Target, molybdopterin synthase sulfur carrier subunit: MTVRYFAAARAAAGVEHETVNLQPGATVADLVDTLRARGAALSAVLARCSYLRDGVAVRDTRTPLGDGQTVDVLPPFAGG

Starting binder, a 119-residue nanobody (VHH): QVQLVESGGGLVQPGGSLRLSCAASGSIFTFLGMGWYRQAPGEQRESVASMDIFGDTFYADSVKGRFTISRDNAKNTVALQMNSLKPEDTAVYYCHALFRDGSVIDEYWGQGTQVTVSS

Folding the sequences together gives this model.
């Protein structure tokens, strides 16, 4: 699956997008946990981000993810 | 292409109020988030207030209780009501936004508006 980073999340991740492989049945929350392990700067930003799954806003991070889907990481602009 | 235009800055005495406005114009797009940043001379740019895609608001501790962010989706405008202004609020204030146009998501910055709080 593909993750796209925007604004402060892009700066913290150091890339605009990446491919992430998750176990079958993984959720948006599982993805976020995987991304937080990449570093402290990204982990701090992710705590306040909103997410789109294939362009649809995800309020409940227990939302499941499928193969080939795209998750957009949208920070709330408040970095601190 | 989206353009962001800030307005409402100026000179005000301590304890005064200002209302900043950020208007977005351009093609058809979906709001994904907007916020206000500020930068004082010699300082790093810092976030002041923001609103996410769900309408939830966030504020820097230094402005909480004094500043209020609001949105008018029909006009694609975001405002920052700044009350009880202090000299330390002096900065250039920038509007920052994320918009979607089809499959493309881009971030945009305004040019900035000066706010000066001085006795």
């Amino acid at each position: 699956m593909t993750v796209r980073y925007f604004a402060a999340a892009r700066a913290a991740a150091g890339v605009e997008h990446e491919t992430v492989n998750l176990q079958p049945g993984a959720t948006v929350a599982d993805l976020v946990d995987t991304l937080r392990a990449r570093g402290a700067a990204l982990s701090a930003v992710l705590a306040r981000c909103s997410y789109l799954r294939d362009g649809v806003a995800v309020r409940d991070t227990r939302t499941p993810l499928g193969d080939g889907q795209t998750v957009d990481v949208l920070p709330p602009f408040a970095g601190g | 292409q989206v353009q962001l235009v800030e307005s409402g800055g100026g000179l005000v005495q301590p304890g005064g109020s200002l209302r900043l406005s950020c208007a977005a114009s351009g093609s058809i797009f979906t709001f994904l988030g907007m916020g206000w940043y500020r930068q004082a001379p010699g300082e790093q740019r810092e976030s002041v207030a923001s609103m996410d895609i769900f309408g939830d608001t966030f504020y820097a501790d230094s402005v909480k209780g004094r500043f209020t962010i609001s949105r008018d989706n029909a006009k694609n405008t975001v405002a920052l009501q700044m009350n009880s202004l202090k000299p330390e609020d002096t900065a250039v204030y920038y509007c920052h936004a994320l918009f979607r146009d089809g499959s493309v998501i881009d971030e945009y910055w305004g040019q900035g508006t000066q706010v000066t709080v001085s006795s």

The site comprises strand residues of the target (Arg4, Phe6, Ser50 to Leu52, Asp72, Leu74), helical Arg48, loop residues Ala7, Gly55 and Ala57 to Arg59, and the C-terminal tail from Pro75 onward. Numbering is sequential along each chain and follows no antibody scheme. Nothing here is measured: all structures and effects on binding are model predictions. Each mutant is compared with the working design, the best so far, which is initially the starting binder.

If G33H is made in CDR1, predicted binding goes down. Neither version can be placed reliably on the target, so contacts offer no explanation. Gly33 stays.

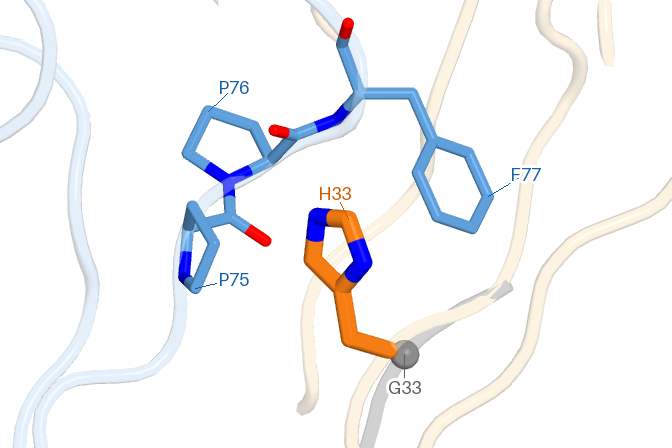
G33H near target Pro75, Pro76 and Phe77, with the old side chain gray, the new one orange and target residues blue. Only one of the repeated predictions is pictured each time, with dashes for its possible hydrogen bonds; a bond that most other predictions lack is treated as absent in the text.

For I53M in CDR2, the prediction is enhanced binding. The complex, uncertain with isoleucine, becomes well defined, with Met53 lying against target Ser50, Leu52, Ala57 and Leu74. A flexible, unbranched side chain probably follows this largely nonpolar surface better than a β-branched one. This mutant becomes the working design.

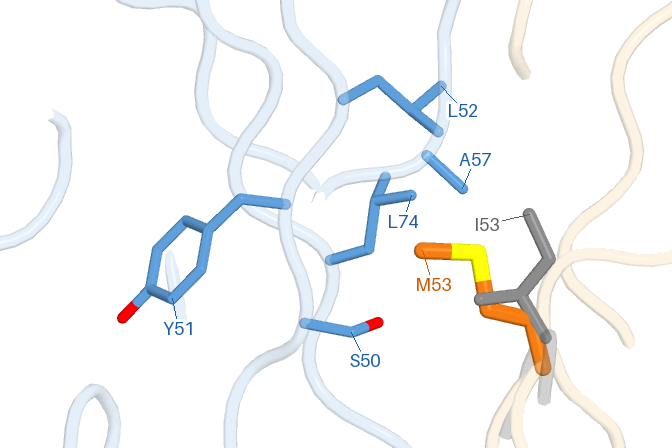
I53M with target Ser50, Tyr51, Leu52, Ala57 and Leu74.

With M34E in CDR1, the computed affinity rises. Met34 makes no lasting target contact and Glu34 only grazes target Pro76, so the benefit is probably indirect. Binder Phe58 gains contact with target Phe77 as binder Tyr37 loses it, and binder Glu107 forms a hydrogen bond to the backbone of target Gly79. The change is kept.

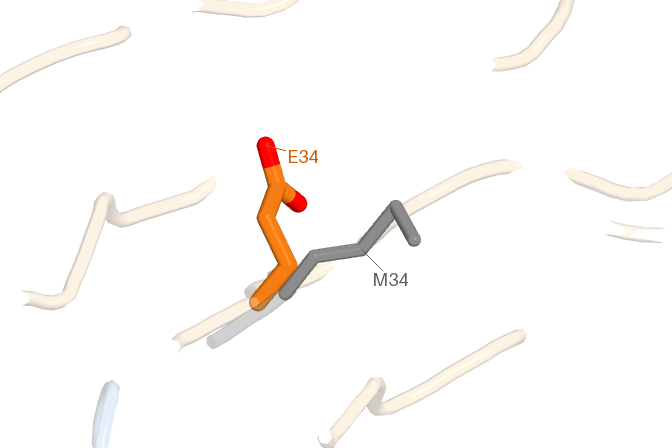
M34E, with no target residue close enough to be drawn.

If L98Y is made in CDR3, predicted binding goes down sharply. Leu98 rests against target Phe6 and Leu74, whereas the tyrosine mutant has no reliable placement. A long, rigid ring with a polar tip may not fit this hydrophobic patch. Leu98 is retained.

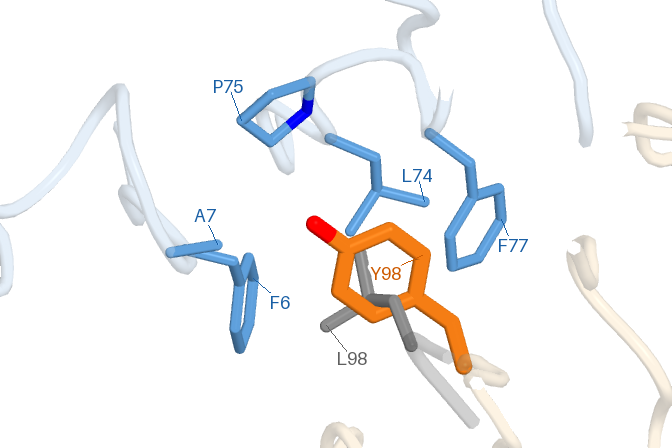
L98Y with target Phe6, Ala7, Leu74, Pro75 and Phe77.

The prediction for S103Y in CDR3 is reduced binding. Tyrosine, like serine, only brushes target Arg4, so the ring adds little. Meanwhile binder Phe54 loses target Ser50 and binder Phe58 loses target Phe77, which may account for the decline. The mutant is set aside.

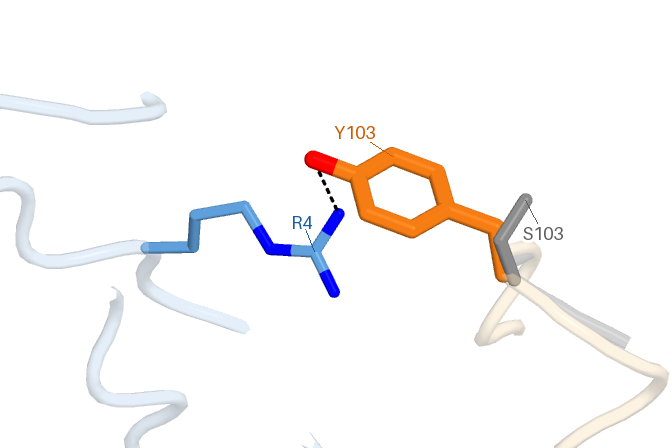
S103Y with target Arg4.

With E107V in CDR3, the modelled affinity falls steeply. Glu107 lies against target Ala7 and hydrogen-bonds to the backbone of target Gly79. A valine side chain cannot make such a bond, which may be why the complex becomes uncertain. Glu107 stays.

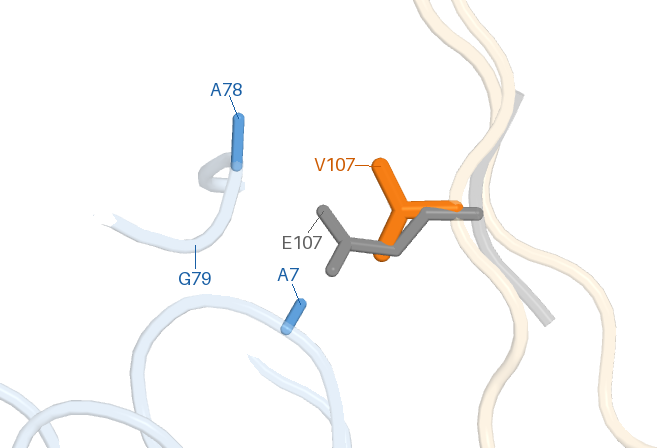
E107V laid onto the earlier design's pose, with target Ala7, Ala78 and Gly79.

If the change is instead E107D, predicted binding also goes down sharply, and again no dependable pose emerges. Aspartate keeps the charge but is one methylene shorter, suggesting that reach toward target Gly79 matters and that charge alone is insufficient. The working design is unchanged.

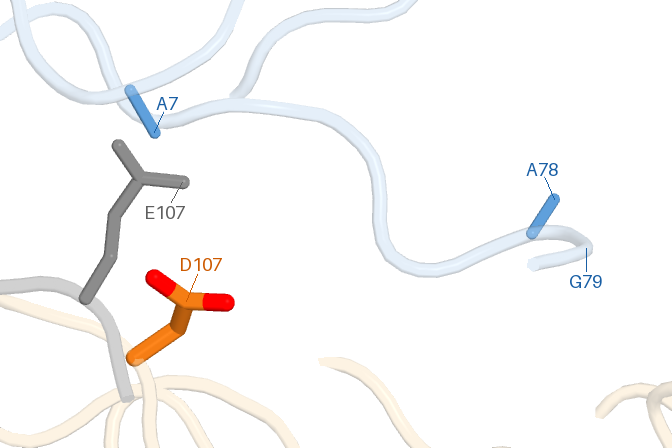
E107D with target Ala7, Ala78 and Gly79.

For L32W in CDR1, the model predicts reduced binding. Leu32 contacts target Leu74, and tryptophan extends to target Leu52 as well. However, binder Phe54 loses target Ser50, and binder Arg100 loses its hydrogen bond to the backbone of target Gly55. The bulky indole seems to gain its contact at the expense of neighboring loops, and is not kept.

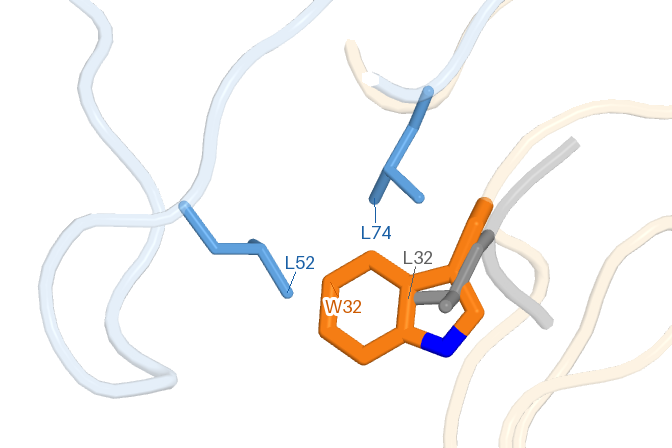
L32W with target Leu52 and Leu74.

With F58H in CDR2, the predicted affinity falls steeply. Phe58 sits against target Arg48, Pro76 and Phe77, while the histidine mutant cannot be positioned with confidence. The smaller, more polar imidazole is probably a poor partner for the proline and phenyl rings. This change is discarded.

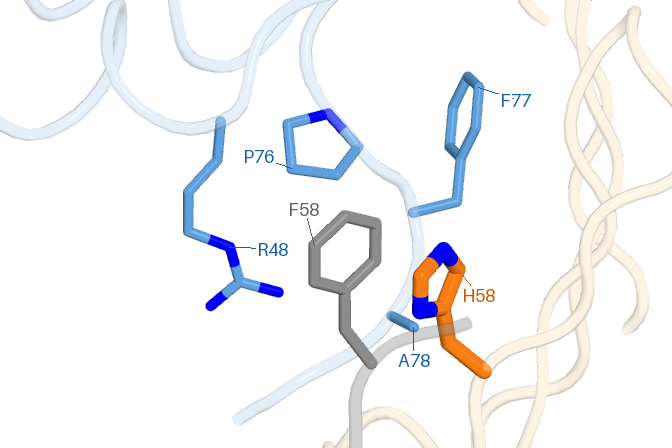
F58H with target Arg48, Pro76, Phe77 and Ala78.

If L32F is made in CDR1, predicted binding goes up. Phenylalanine keeps leucine's contact with target Leu74 and adds target Leu52. Binder Phe54 gives up target Ala57, but the Arg100 hydrogen bond lost with tryptophan survives. A single ring appears large enough to span both leucines with little crowding. Phe32 enters the working design.

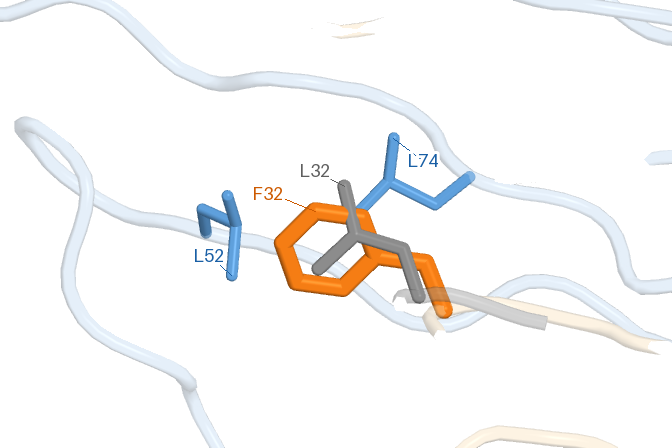
L32F with target Leu52 and Leu74.

For F58Y in CDR2 together with F99L in CDR3, the prediction is enhanced binding. Tyr58 keeps the contacts of phenylalanine with target Arg48, Pro76 and Phe77, and neither residue at binder position 99 engages the target steadily. The contacts do not explain the gain, and neither change can be credited alone. Both are carried forward.

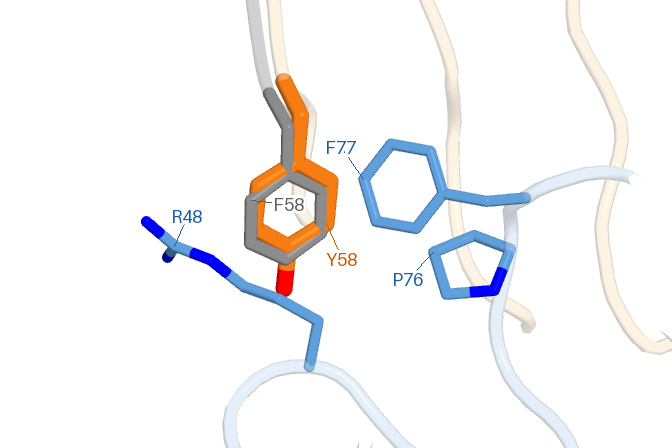
F58Y with target Arg48, Pro76 and Phe77.

With M53F in CDR2, the computed affinity falls steeply. Met53 fits against target Ser50, Leu52 and Ala57, but with phenylalanine the binder's placement becomes uncertain, as it was with isoleucine. Hydrophobicity alone therefore seems insufficient where a slender, flexible chain is favored. Met53 remains.

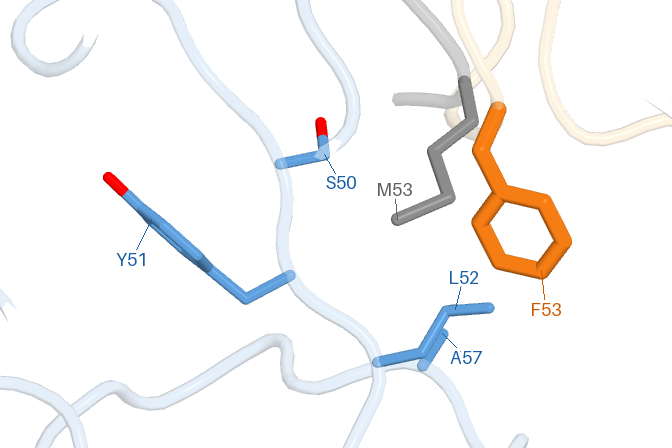
M53F with target Ser50, Tyr51, Leu52 and Ala57.

If E107D is made again, now in the updated working design, predicted binding still goes down sharply. Asp107 lacks the bond to target Gly79 and only skims target Ala7. The binder shifts, and its Tyr37 and Ser50 lose their hydrogen bonds to the backbone of target Ala78 and Pro76, respectively. New contacts, including a salt bridge from binder Asp56 to target Arg59, do not compensate. Glu107 is retained.

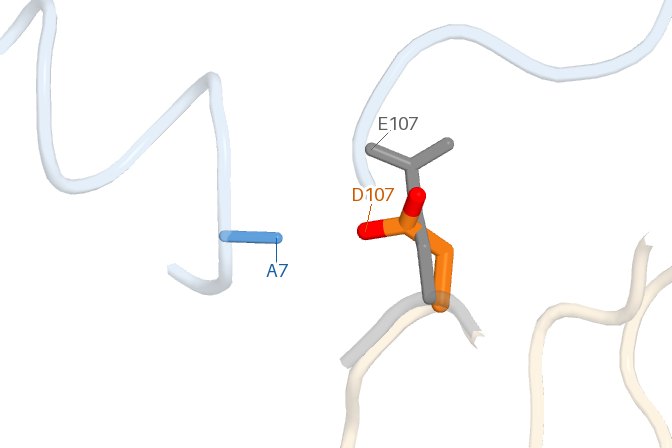
E107D with target Ala7, the old binder laid onto the new pose.

The prediction for L98I in CDR3 is greatly reduced binding. Isoleucine still meets target Phe6 and Leu74, but binder Ser50 loses target Phe77. Binder Glu107 also trades its bond to target Gly79 for a hydrogen bond to the backbone of target Ala7 and a salt bridge with target Arg10. Moving the side-chain branch thus appears to loosen the hold on the tail. Leu98 stays.

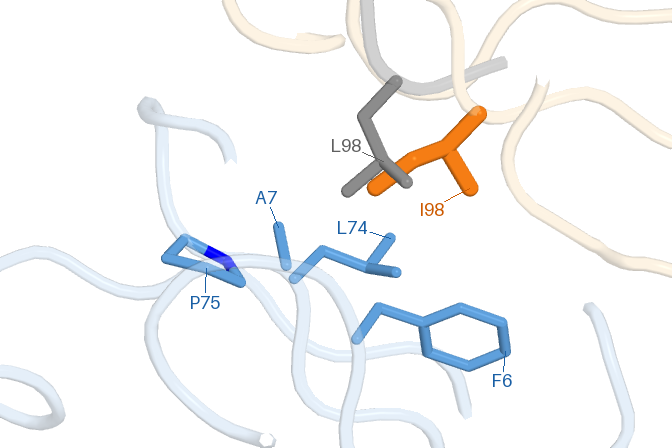
L98I with target Phe6, Ala7, Leu74 and Pro75.

With F32W in CDR1, the modelled affinity falls steeply. Phe32 covers target Leu52 and Leu74, whereas tryptophan now leaves the complex poorly defined. As with L32W, the likely reading is that an indole is too large here. Phe32 is kept.

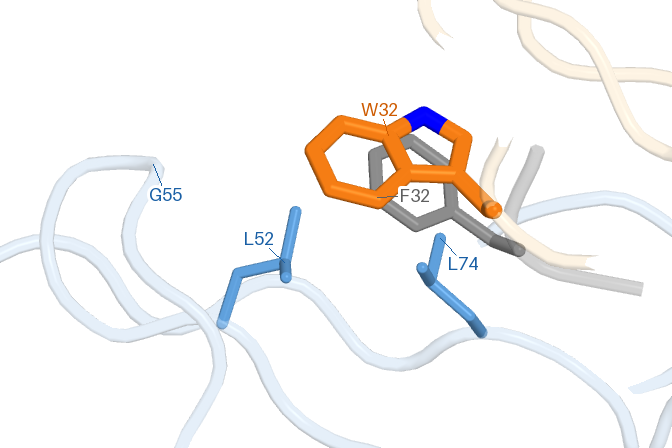
F32W with target Leu52, Gly55 and Leu74.

If M51V is made in CDR2, predicted binding stays about the same. Both side chains make only glancing contact with target Pro76, consistent with a position that contributes little directly. The working design keeps Met51.

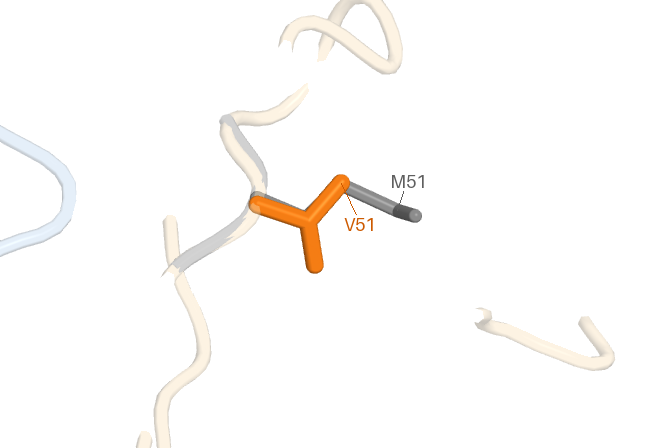
M51V, with no target residue near enough to be drawn.

For E107L in CDR3, the model predicts greatly reduced binding. Leucine contacts target Phe77 in place of Ala7 and cannot bond to target Gly79. The binder shifts, its Ser50 leaving target Pro76 and its Tyr37 losing its packing against target Ala78. The Asp56 salt bridge to target Arg59 reappears, again without rescue. Nonpolar contact seems no substitute for the glutamate's hydrogen bond, and the mutant is dropped.

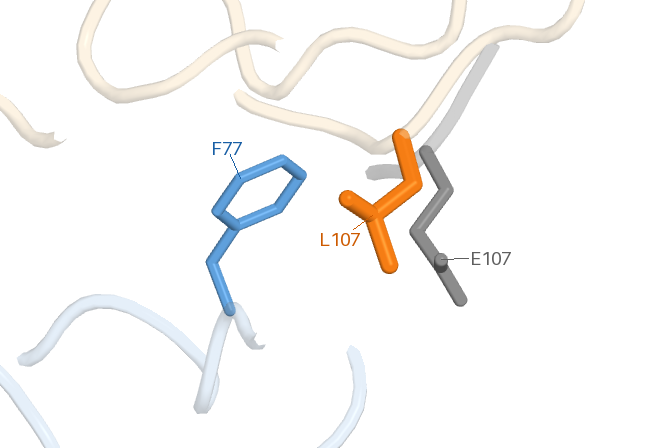
E107L with target Phe77, the old binder laid onto the new pose.

With M51S and Y58F together in CDR2, the predicted affinity falls steeply. The binder moves, so that Ser51 grazes target Phe77 instead of Pro76, and Phe58 gives up target Arg48, Pro76 and Phe77 for a faint contact with Gly80. Binder Tyr37 and Ser50 lose their hydrogen bonds to the tail. Phenylalanine occupied position 58 in earlier working designs, which casts suspicion on Ser51, but the two changes are not separated. Neither is kept.

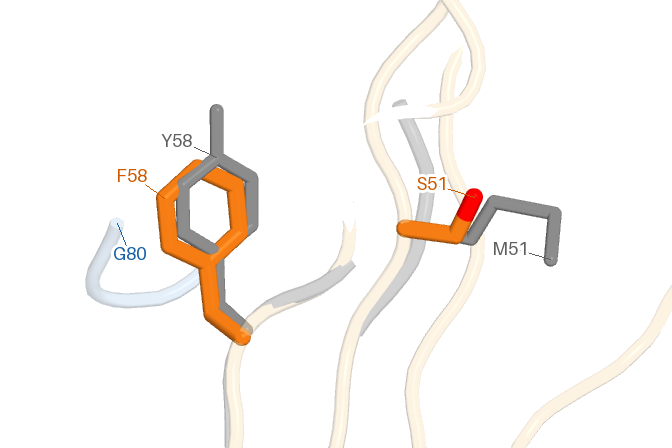
Y58F and M51S with target Gly80, the old binder laid onto the new pose.

If G33W is made in CDR1, predicted binding goes down sharply. Gly33 only just reaches target Pro76, while tryptophan lies against Pro76 and Phe77 and hydrogen-bonds to the backbone of target Pro75. Yet the binder shifts, and its Ser50 and Asp52 both lose target Pro76. Together with G33H, this suggests that the tail needs the space glycine leaves open. Gly33 stays.

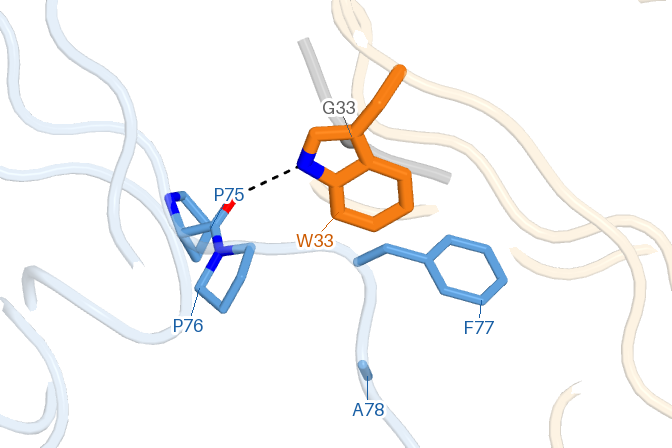
G33W with target Pro75, Pro76, Phe77 and Ala78.

The best design overall carries L32F, M34E, I53M, F58Y and F99L. It is predicted to bind far better than the starting binder, and its interface is modelled with confidence.

Final sequence: QVQLVESGGGLVQPGGSLRLSCAASGSIFTFFGEGWYRQAPGEQRESVASMDMFGDTYYADSVKGRFTISRDNAKNTVALQMNSLKPEDTAVYYCHALLRDGSVIDEYWGQGTQVTVSS

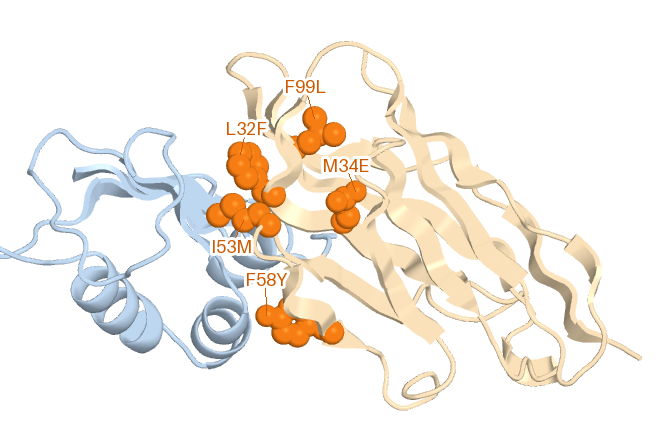
The whole final complex, with the target pale blue, the binder pale orange and side chains that differ from the start shown as orange spheres.

The predictions favor a binder that covers the target's hydrophobic strand surface with closely matched side chains. Binder position 53 prefers flexible methionine against target Ser50, Leu52 and Ala57. Position 32 prefers phenylalanine across target Leu52 and Leu74, and position 98 prefers leucine against target Phe6 and Leu74. Nearby, binder Ile105 also meets target Phe6, binder Phe54 lies against target Arg59, and binder Arg100 bonds to the backbone of target Gly55.

The predictions also favor holding the target's C-terminal tail through its backbone, with hydrogen bonds from binder Ser50 to Pro76, binder Tyr37 to Ala78 and binder Glu107 to Gly79. Position 107 appears to need both the length and the carboxylate of glutamate. A six-membered aromatic ring at binder position 58, tyrosine in the final design, covers target Arg48, Pro76 and Phe77, while binder His96 and Trp109 flank target Ala78. Glutamate at binder position 34 is favored over methionine, apparently indirectly.

On the binder, the predictions argue against bulk at 33, tryptophan at 32, isoleucine or phenylalanine at 53, histidine at 58, isoleucine or tyrosine at 98, tyrosine at 103, and shorter or nonpolar residues at 107. New contacts, even salt bridges, are not favored when they come at the cost of the hydrogen bonds to the tail.